Substitutions in a nanobody designed against an Immunity protein 35 domain-containing protein

The target was an Immunity protein 35 domain-containing protein from Pseudomonadota, or possibly one domain of it: MLTFSKARRLAETWVEVTCGKEVELIRDAAIAKPYGWVFFYQSSAHLRDPDDFSSALIGNSPFLIDRDSGEIKVFGMARDTAFYLKEFESTLPPGQIYRKPEQPIWS

The starting binder was a nanobody of 116 residues: QLQLVESGGGLVQAGGSMRLSCAASGTISNYIVGWHRQAPGKQRELVAKIYRGGTYYDDSVKGRFTISRDNTKNTVYLQMNSLKVEDTAVYYCAALDRGGGYPNYWGQGTQVTVSS

This is the structural model for those sequences.
Amino acid sequence: MLTFSKARRLAETWVEVTCGKEVELIRDAAIAKPYGWVFFYQSSAHLRDPDDFSSALIGNSPFLIDRDSGEIKVFGMARDTAFYLKEFESTLPPGQIYRKPEQPIWS
Amino acid sequence: QLQLVESGGGLVQAGGSMRLSCAASGTISNYIVGWHRQAPGKQRELVAKIYRGGTYYDDSVKGRFTISRDNTKNTVYLQMNSLKVEDTAVYYCAALDRGGGYPNYWGQGTQVTVSS
């Protein structure tokens, strides 16, 4: 099972490789689940200046890191995060759903 | 939670025009609203976005497409002129809450098919 520290490194690397160095994780938006974490991301410029319209990413999909397998699952675009989480949870054994989540530590 | 519903898609001949609508369930004045499209076998791409009076267009649609909004109807429009077969795609409306940068909201998409 991944710790949050390892999952964070994987998520940061995925964003950098996929989107470039000008995009970062939205730390306080991360969702902790018994089976992993959902990460959201946005351009650094827009996070620093919400009025910076030109730098804002829209329609970028969040992704789940599965703490048991280490797999990265990028969510779809047409539904909200709750829909995709319910869909993913339907594939899991009950023991993975009822564990205590590991909360993010960003320090 | 903001809900977005796209409409106005359909079949059109090349050279024709079509207007897409994105109706929001609430006030959108604080949102950056955009249109994306996904053609079969291709990655989804941003077409246009609007925030207040500012607009942005992908180079492939500049001069042909116009994004606009009506705040009294909480609706964003995409006027598509001089349509090409290459414009065939599912068009999605998306919104980003400028204040928080999260969450993103998506519609379910509307099909646009341009026949030669």

The site lay mostly on target loops. One stretch ran from Asp51 through the hydrophobic Phe53 and Ile58 to Gly59, Asn60 and Ser61, and another carried Phe75, Met77 and Ala78. Ile26, the helical Ala29, His46 and Leu47, and the strand residues Phe40 and Gln42 also formed part of it. Numbering is sequential along each chain and follows no antibody scheme. Every structure, and every gain, loss or tie in binding, was computed rather than measured.

Trial 1 examined I32F/K49T/N104W, and predicted binding was diminished. The substitutions put aromatic rings into CDR1 and CDR3 and took a positive charge from CDR2. Neither this variant nor the starting design could be placed reliably on the target, so contacts offered no explanation.

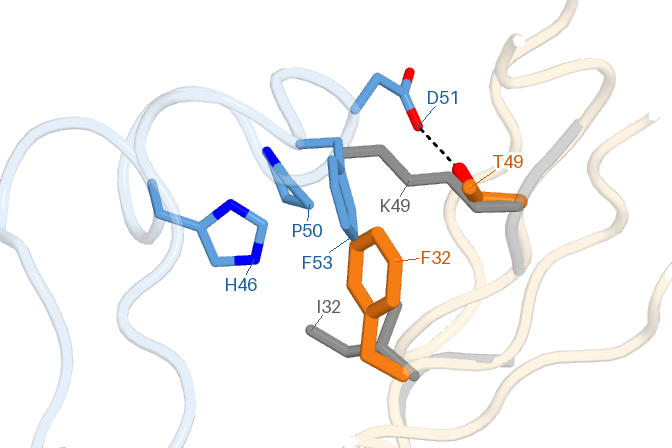
I32F and K49T near target His46, Pro50, Asp51 and Phe53, with the old binder laid onto the new pose, old side chains gray, new ones orange and target residues blue. Each close-up shows one of several predicted models, with close polar atoms joined by dashes; a bond that most other predictions lack is treated as absent in the text.

In trial 2, K49T alone left the binder with a weaker predicted hold than the start. Threonine is much shorter than lysine and uncharged, but with the binding mode still uncertain, the loss could not be traced to any interaction. The starting design was retained.

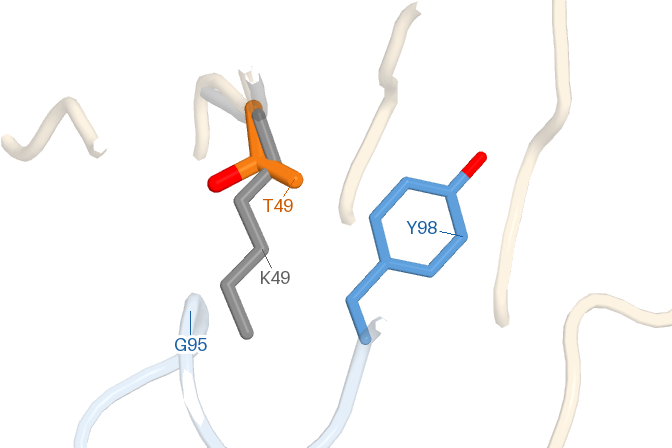
K49T with target Gly95 and Tyr98, the old binder laid onto the new pose.

In trial 3, the model estimated that N104Q greatly boosted binding. A defined pose emerged, in which Gln104 of CDR3 lay against target Ile58 and hydrogen-bonded to Asn60 and the backbone of Gly59. An amide can both donate and accept hydrogen bonds, which plausibly suited this loop, although why an extra methylene mattered so much was unclear. This became the best design so far.

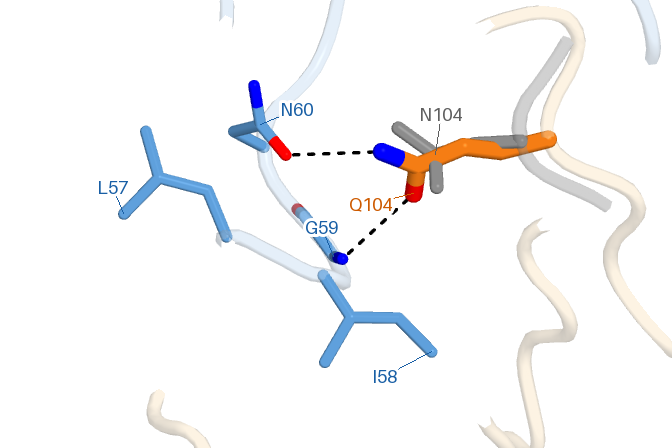
N104Q beside target Leu57, Ile58, Gly59 and Asn60.

Trial 4 evaluated A94V/R98M, and the result was a tighter predicted binder. In CDR3, Ala94 had touched target Ile58, and the larger valine reached Gly59 too. Arg98 had made a salt bridge with target Asp51 and a hydrogen bond from its backbone to His46, whereas methionine rested against both residues. Binder Leu46 also gained contact with target Ile58. Better nonpolar packing may have outweighed the lost charge pair, but neither substitution was tested alone. Both were carried forward.

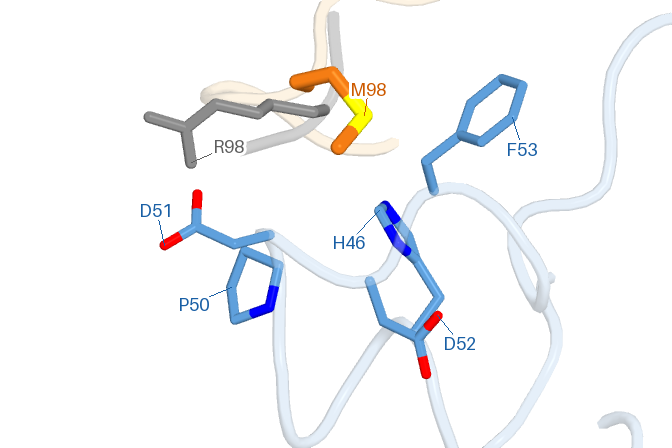
R98M among target His46, Pro50, Asp51, Asp52 and Phe53.

Trial 5 was the mutant K49L; computed binding fell sharply. Binder Lys49 had hydrogen-bonded to the backbone of target Phe53, Ser54 and Ala56 while lying against Phe53 and Ile58. Leucine offers hydrocarbon but nothing to donate to backbone carbonyls, which probably explains why the variant had no dependable pose.

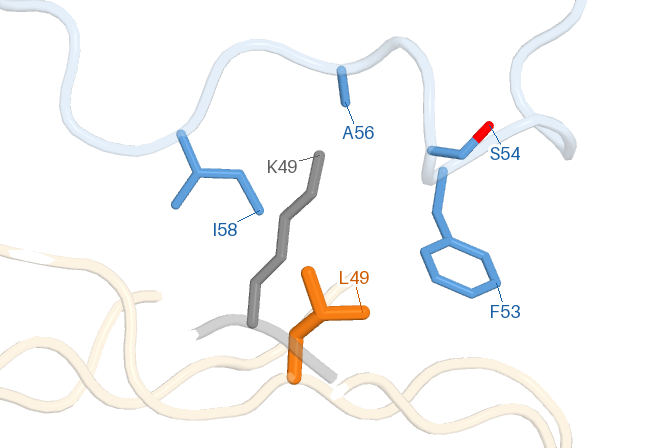
K49L with target Phe53, Ser54, Ala56 and Ile58.

With G54V present in trial 6, the binder's predicted hold stayed about the same. Gly54 in CDR2 had only grazed target Phe53, whereas valine packed against it, as did binder Tyr56. The added contact brought no clear benefit, and the substitution was not kept.

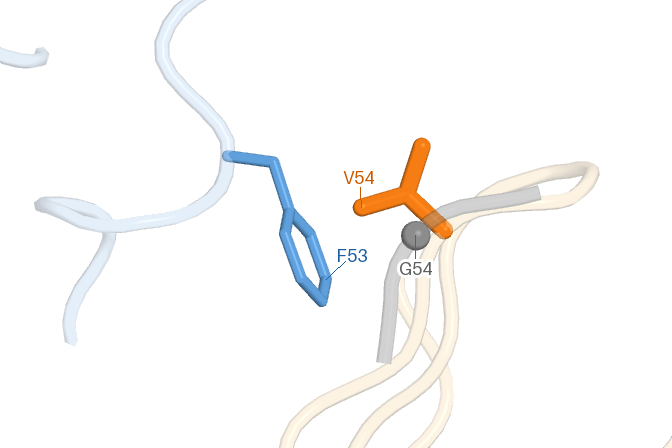
G54V next to target Phe53.

Trial 7 examined Q104W, which greatly diminished predicted binding. Tryptophan spread over target Ile58, Gly59 and Asn60 and still hydrogen-bonded to Asn60, and binder Tyr56 gained contact with target Phe53. Glutamine's bond to the Gly59 backbone, however, was gone. That loss, or the bulk of the indole, may have cost more than the broader packing returned.

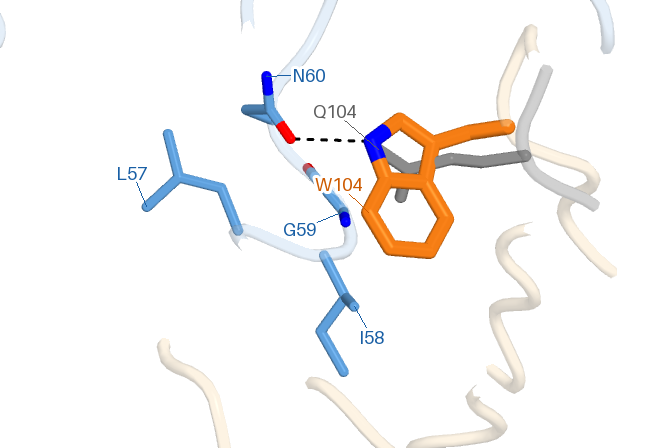
Q104W beside target Leu57, Ile58, Gly59 and Asn60.

In trial 8, Y102V was predicted to leave the nanobody binding about as tightly as the best design so far. Tyr102 in CDR3 had covered target Ile26, Ala29 and Phe40, and valine kept Ala29 and Phe40. This hydrophobic patch apparently did not require an aromatic partner, but with nothing gained, tyrosine stayed.

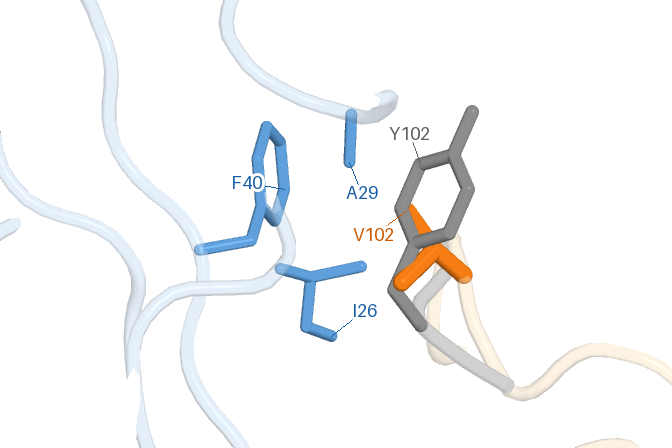
Y102V with target Ile26, Ala29 and Phe40.

In trial 9, the model estimated that K49E severely diminished binding. No reliable pose remained. A carboxylate cannot replace lysine's hydrogen bonds to the backbone of target Phe53, Ser54 and Ala56, and it would probably be repelled by the carbonyl oxygens there.

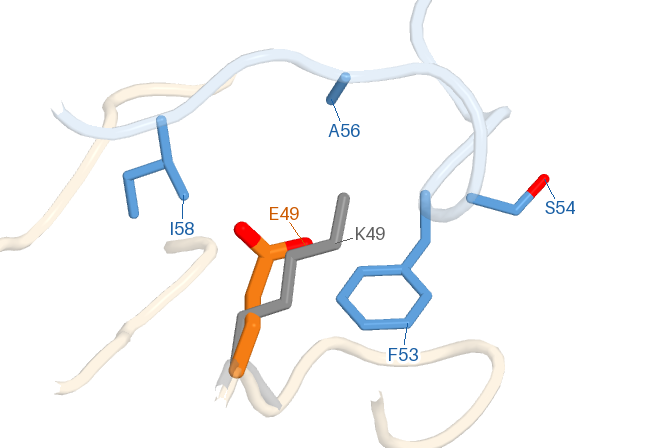
K49E laid onto the earlier design's pose, with target Phe53, Ser54, Ala56 and Ile58.

Trial 10 evaluated K49V, giving a far looser predicted binder. Again the complex was poorly defined. Valine has neither lysine's reach along target Phe53 and Ile58 nor its ammonium group, and together with leucine it suggested that hydrophobicity alone was insufficient here.

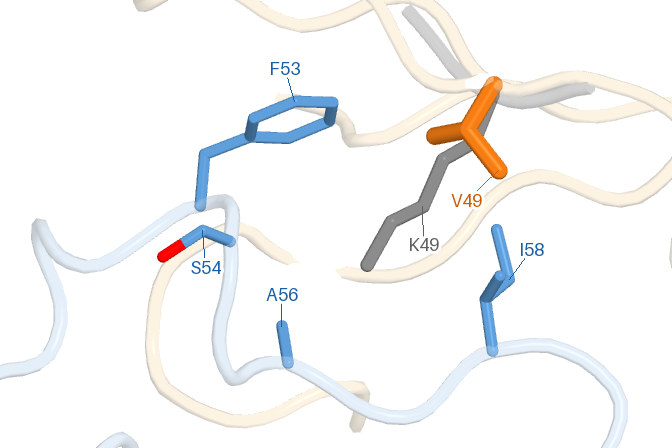
K49V laid onto the earlier design's pose, with target Phe53, Ser54, Ala56 and Ile58.

Trial 11 was the mutant I32R/G34D; modelled binding was much diminished. In CDR1, Ile32 had packed against target Phe53 and Ile58, and Gly34 had sat at the edge of Ile58. The variant could not be positioned with confidence. Burying charges against these nonpolar side chains would probably be costly, though either substitution could have done the damage.

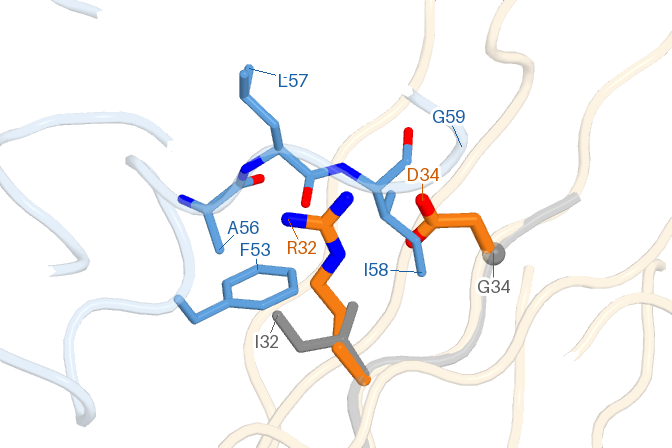
I32R/G34D laid onto the earlier design's pose, with target Phe53, Ala56, Leu57, Ile58 and Gly59.

With V94A/P103R/Q104F present in trial 12, the predicted hold loosened greatly, and no trustworthy pose was found. Binder Val94 had contacted target Ile58 and Gly59, Gln104 had hydrogen-bonded to Gly59 and Asn60, and Pro103 had made no consistent contact. Phenylalanine cannot supply the amide's bonds, and removing proline might have altered the shape of CDR3, but these effects were not separable from shrinking the valine.

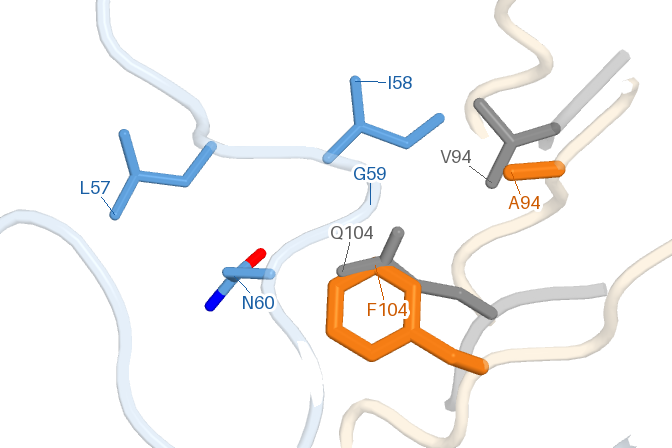
Q104F and V94A near target Leu57, Ile58, Gly59 and Asn60.

Trial 13 examined I32L/K49T, and computed binding was greatly diminished. Leu32 kept isoleucine's contacts with target Phe53 and Ile58, but Thr49 only brushed those residues and made none of lysine's backbone bonds. Binder Tyr102 gained contact with target Leu47 and His46, including a hydrogen bond to the latter. Meanwhile, framework Gln38 and Tyr92 left target Met77, and Arg44 lost its bond to target Ser61. Given the single substitutions at position 49, losing lysine was the likelier cause, although a cost from Leu32 could not be excluded.

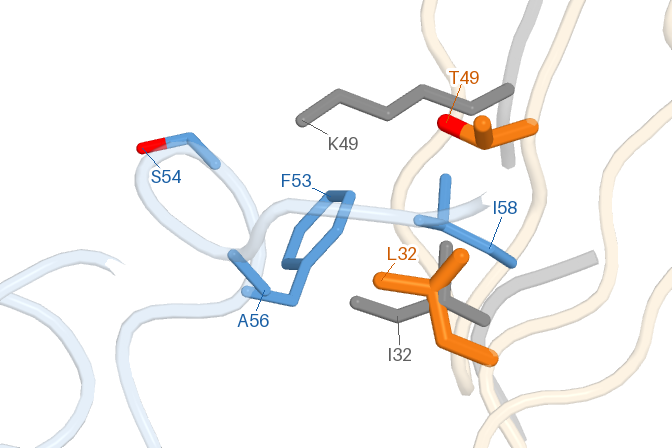
K49T and I32L with target Phe53, Ser54, Ala56 and Ile58.

In trial 14, L96V was predicted to leave the nanobody binding less tightly. Either side chain at this CDR3 position touched target Ile58, but the surroundings changed. Binder Tyr56 gained contact with target Phe53, Gln104 packed against Gly59, and Trp106 bonded to the Met77 backbone, while the framework contacts of Gln38 and Tyr92 with Met77 and of Arg44 with Ser61 disappeared. The shorter valine may have shifted how the binder sat, at the framework's expense. Leucine stayed.

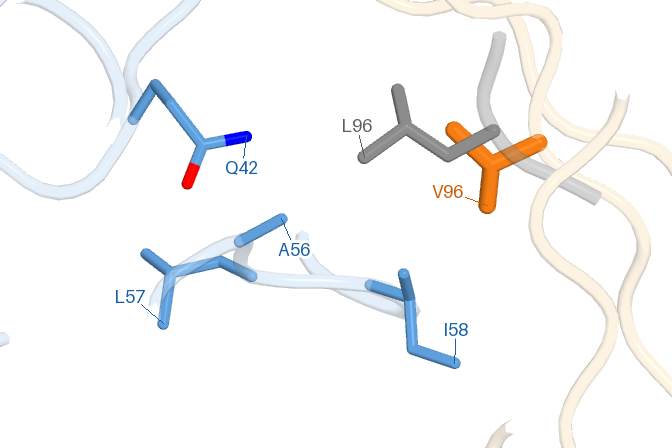
L96V near target Gln42, Ala56, Leu57 and Ile58.

In trial 15, the model estimated that G54M/Y56K/G100Y boosted binding. In CDR2, Met54 and Lys56 both packed against target Phe53, which their predecessors had scarcely reached. In CDR3, Tyr100 lightly touched target Ile26 and Leu47, where glycine had had no stable partner. Binder Leu46 lost contact with target Ile58. Long, flexible side chains may have fitted well around the Phe53 ring, but added packing there had been neutral with G54V, and no substitution could be credited individually. All three joined N104Q and A94V/R98M in the best design so far.

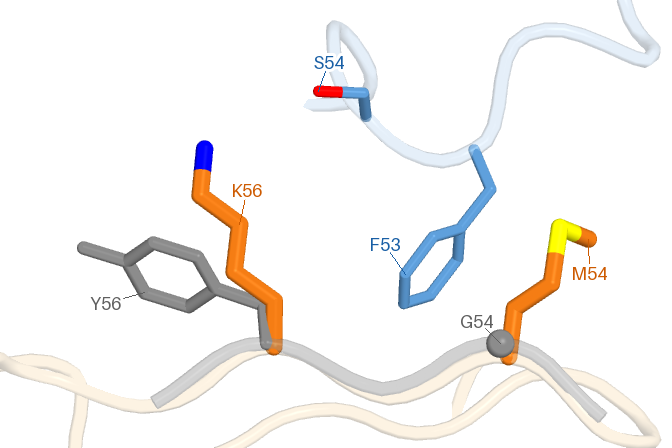
Y56K and G54M beside target Phe53 and Ser54.

Trial 16 evaluated Q104N, and the result was a tighter predicted binder. Like glutamine in the preceding design, asparagine hydrogen-bonded to target Asn60 and to the backbone of Gly59 and Asn60, but its packing moved from Ile58 to Gly59. Binder Leu46 regained target Ile58 as His36 lost it, and the backbone of binder Gly101 bonded to target Gln42. The substitution restored the starting residue and was kept. Since the opposite exchange had helped in trial 3, the preferred amide length apparently depended on the substitutions made in between.

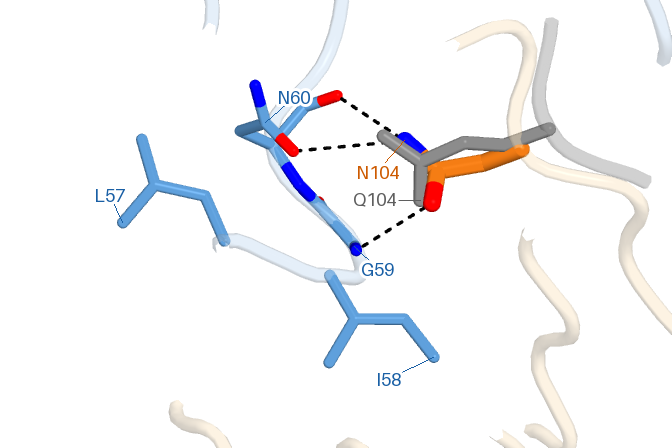
Q104N beside target Leu57, Ile58, Gly59 and Asn60.

Trial 17 was the mutant K49F/M98F; predicted binding dropped steeply, and the pose became uncertain. Binder Met98 had by then lain against target His46, Asp51 and Phe53, with its backbone bonded to His46, and a rigid ring may have fitted less well. Losing the bonds from binder Lys49 to the target backbone could have been enough by itself, however, so this said little about Phe98.

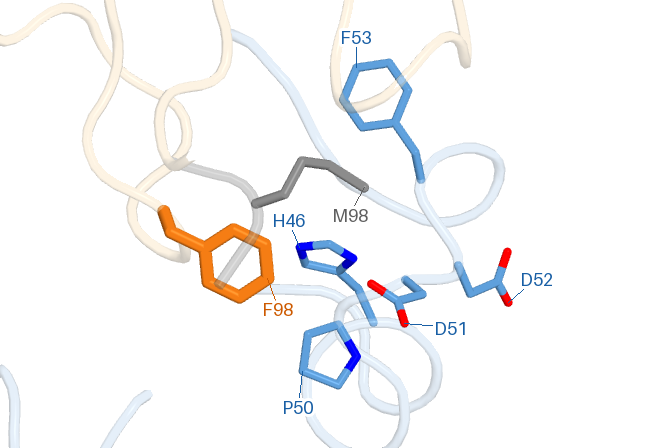
M98F among target His46, Pro50, Asp51, Asp52 and Phe53.

The best design overall came from trial 16 and differed from the start by G54M/Y56K/A94V/R98M/G100Y. It had a confidently modelled interface and far better predicted binding than the starting nanobody.

Its sequence was: QLQLVESGGGLVQAGGSMRLSCAASGTISNYIVGWHRQAPGKQRELVAKIYRGMTKYDDSVKGRFTISRDNTKNTVYLQMNSLKVEDTAVYYCVALDMGYGYPNYWGQGTQVTVSS

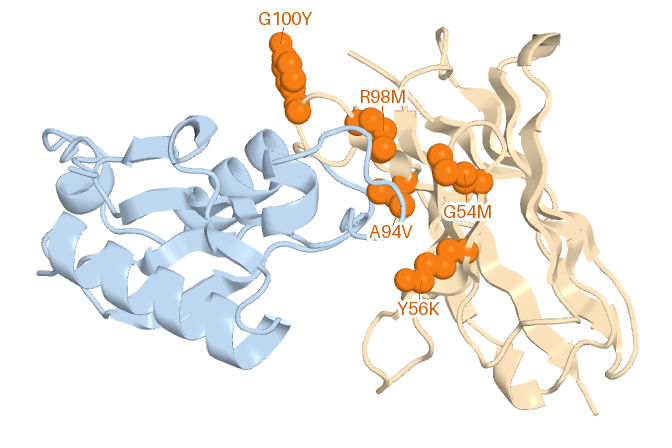
The whole final complex, with the target pale blue, the binder pale orange and the side chains that differ from the start as orange spheres.

The predictions most clearly favored lysine at binder position 49, whose tip bonded to the target backbone at Phe53, Ser54 and Ala56. Around it they favored nonpolar cover for the target's Phe53 and Ile58. Binder Ile32 touched both; Tyr51, Met54, Lys56 and Met98 lay against Phe53; and Leu46, Val94 and Leu96 lay against Ile58. At binder position 104 they favored an amide facing target Gly59 and Asn60, with asparagine preferred in the final setting, while position 102 accepted either tyrosine or valine. The framework contributed too, with Gln38, Arg44, Tyr92 and Trp106 gathered around target Met77, though those positions were never varied.

The predictions argued against replacing Lys49, putting a large aromatic residue at 104, shortening Leu96 to valine, or introducing charges at 32 and 34 together. Overall, they favored adding packing only where the hydrogen bonds to the target's loop backbone were preserved.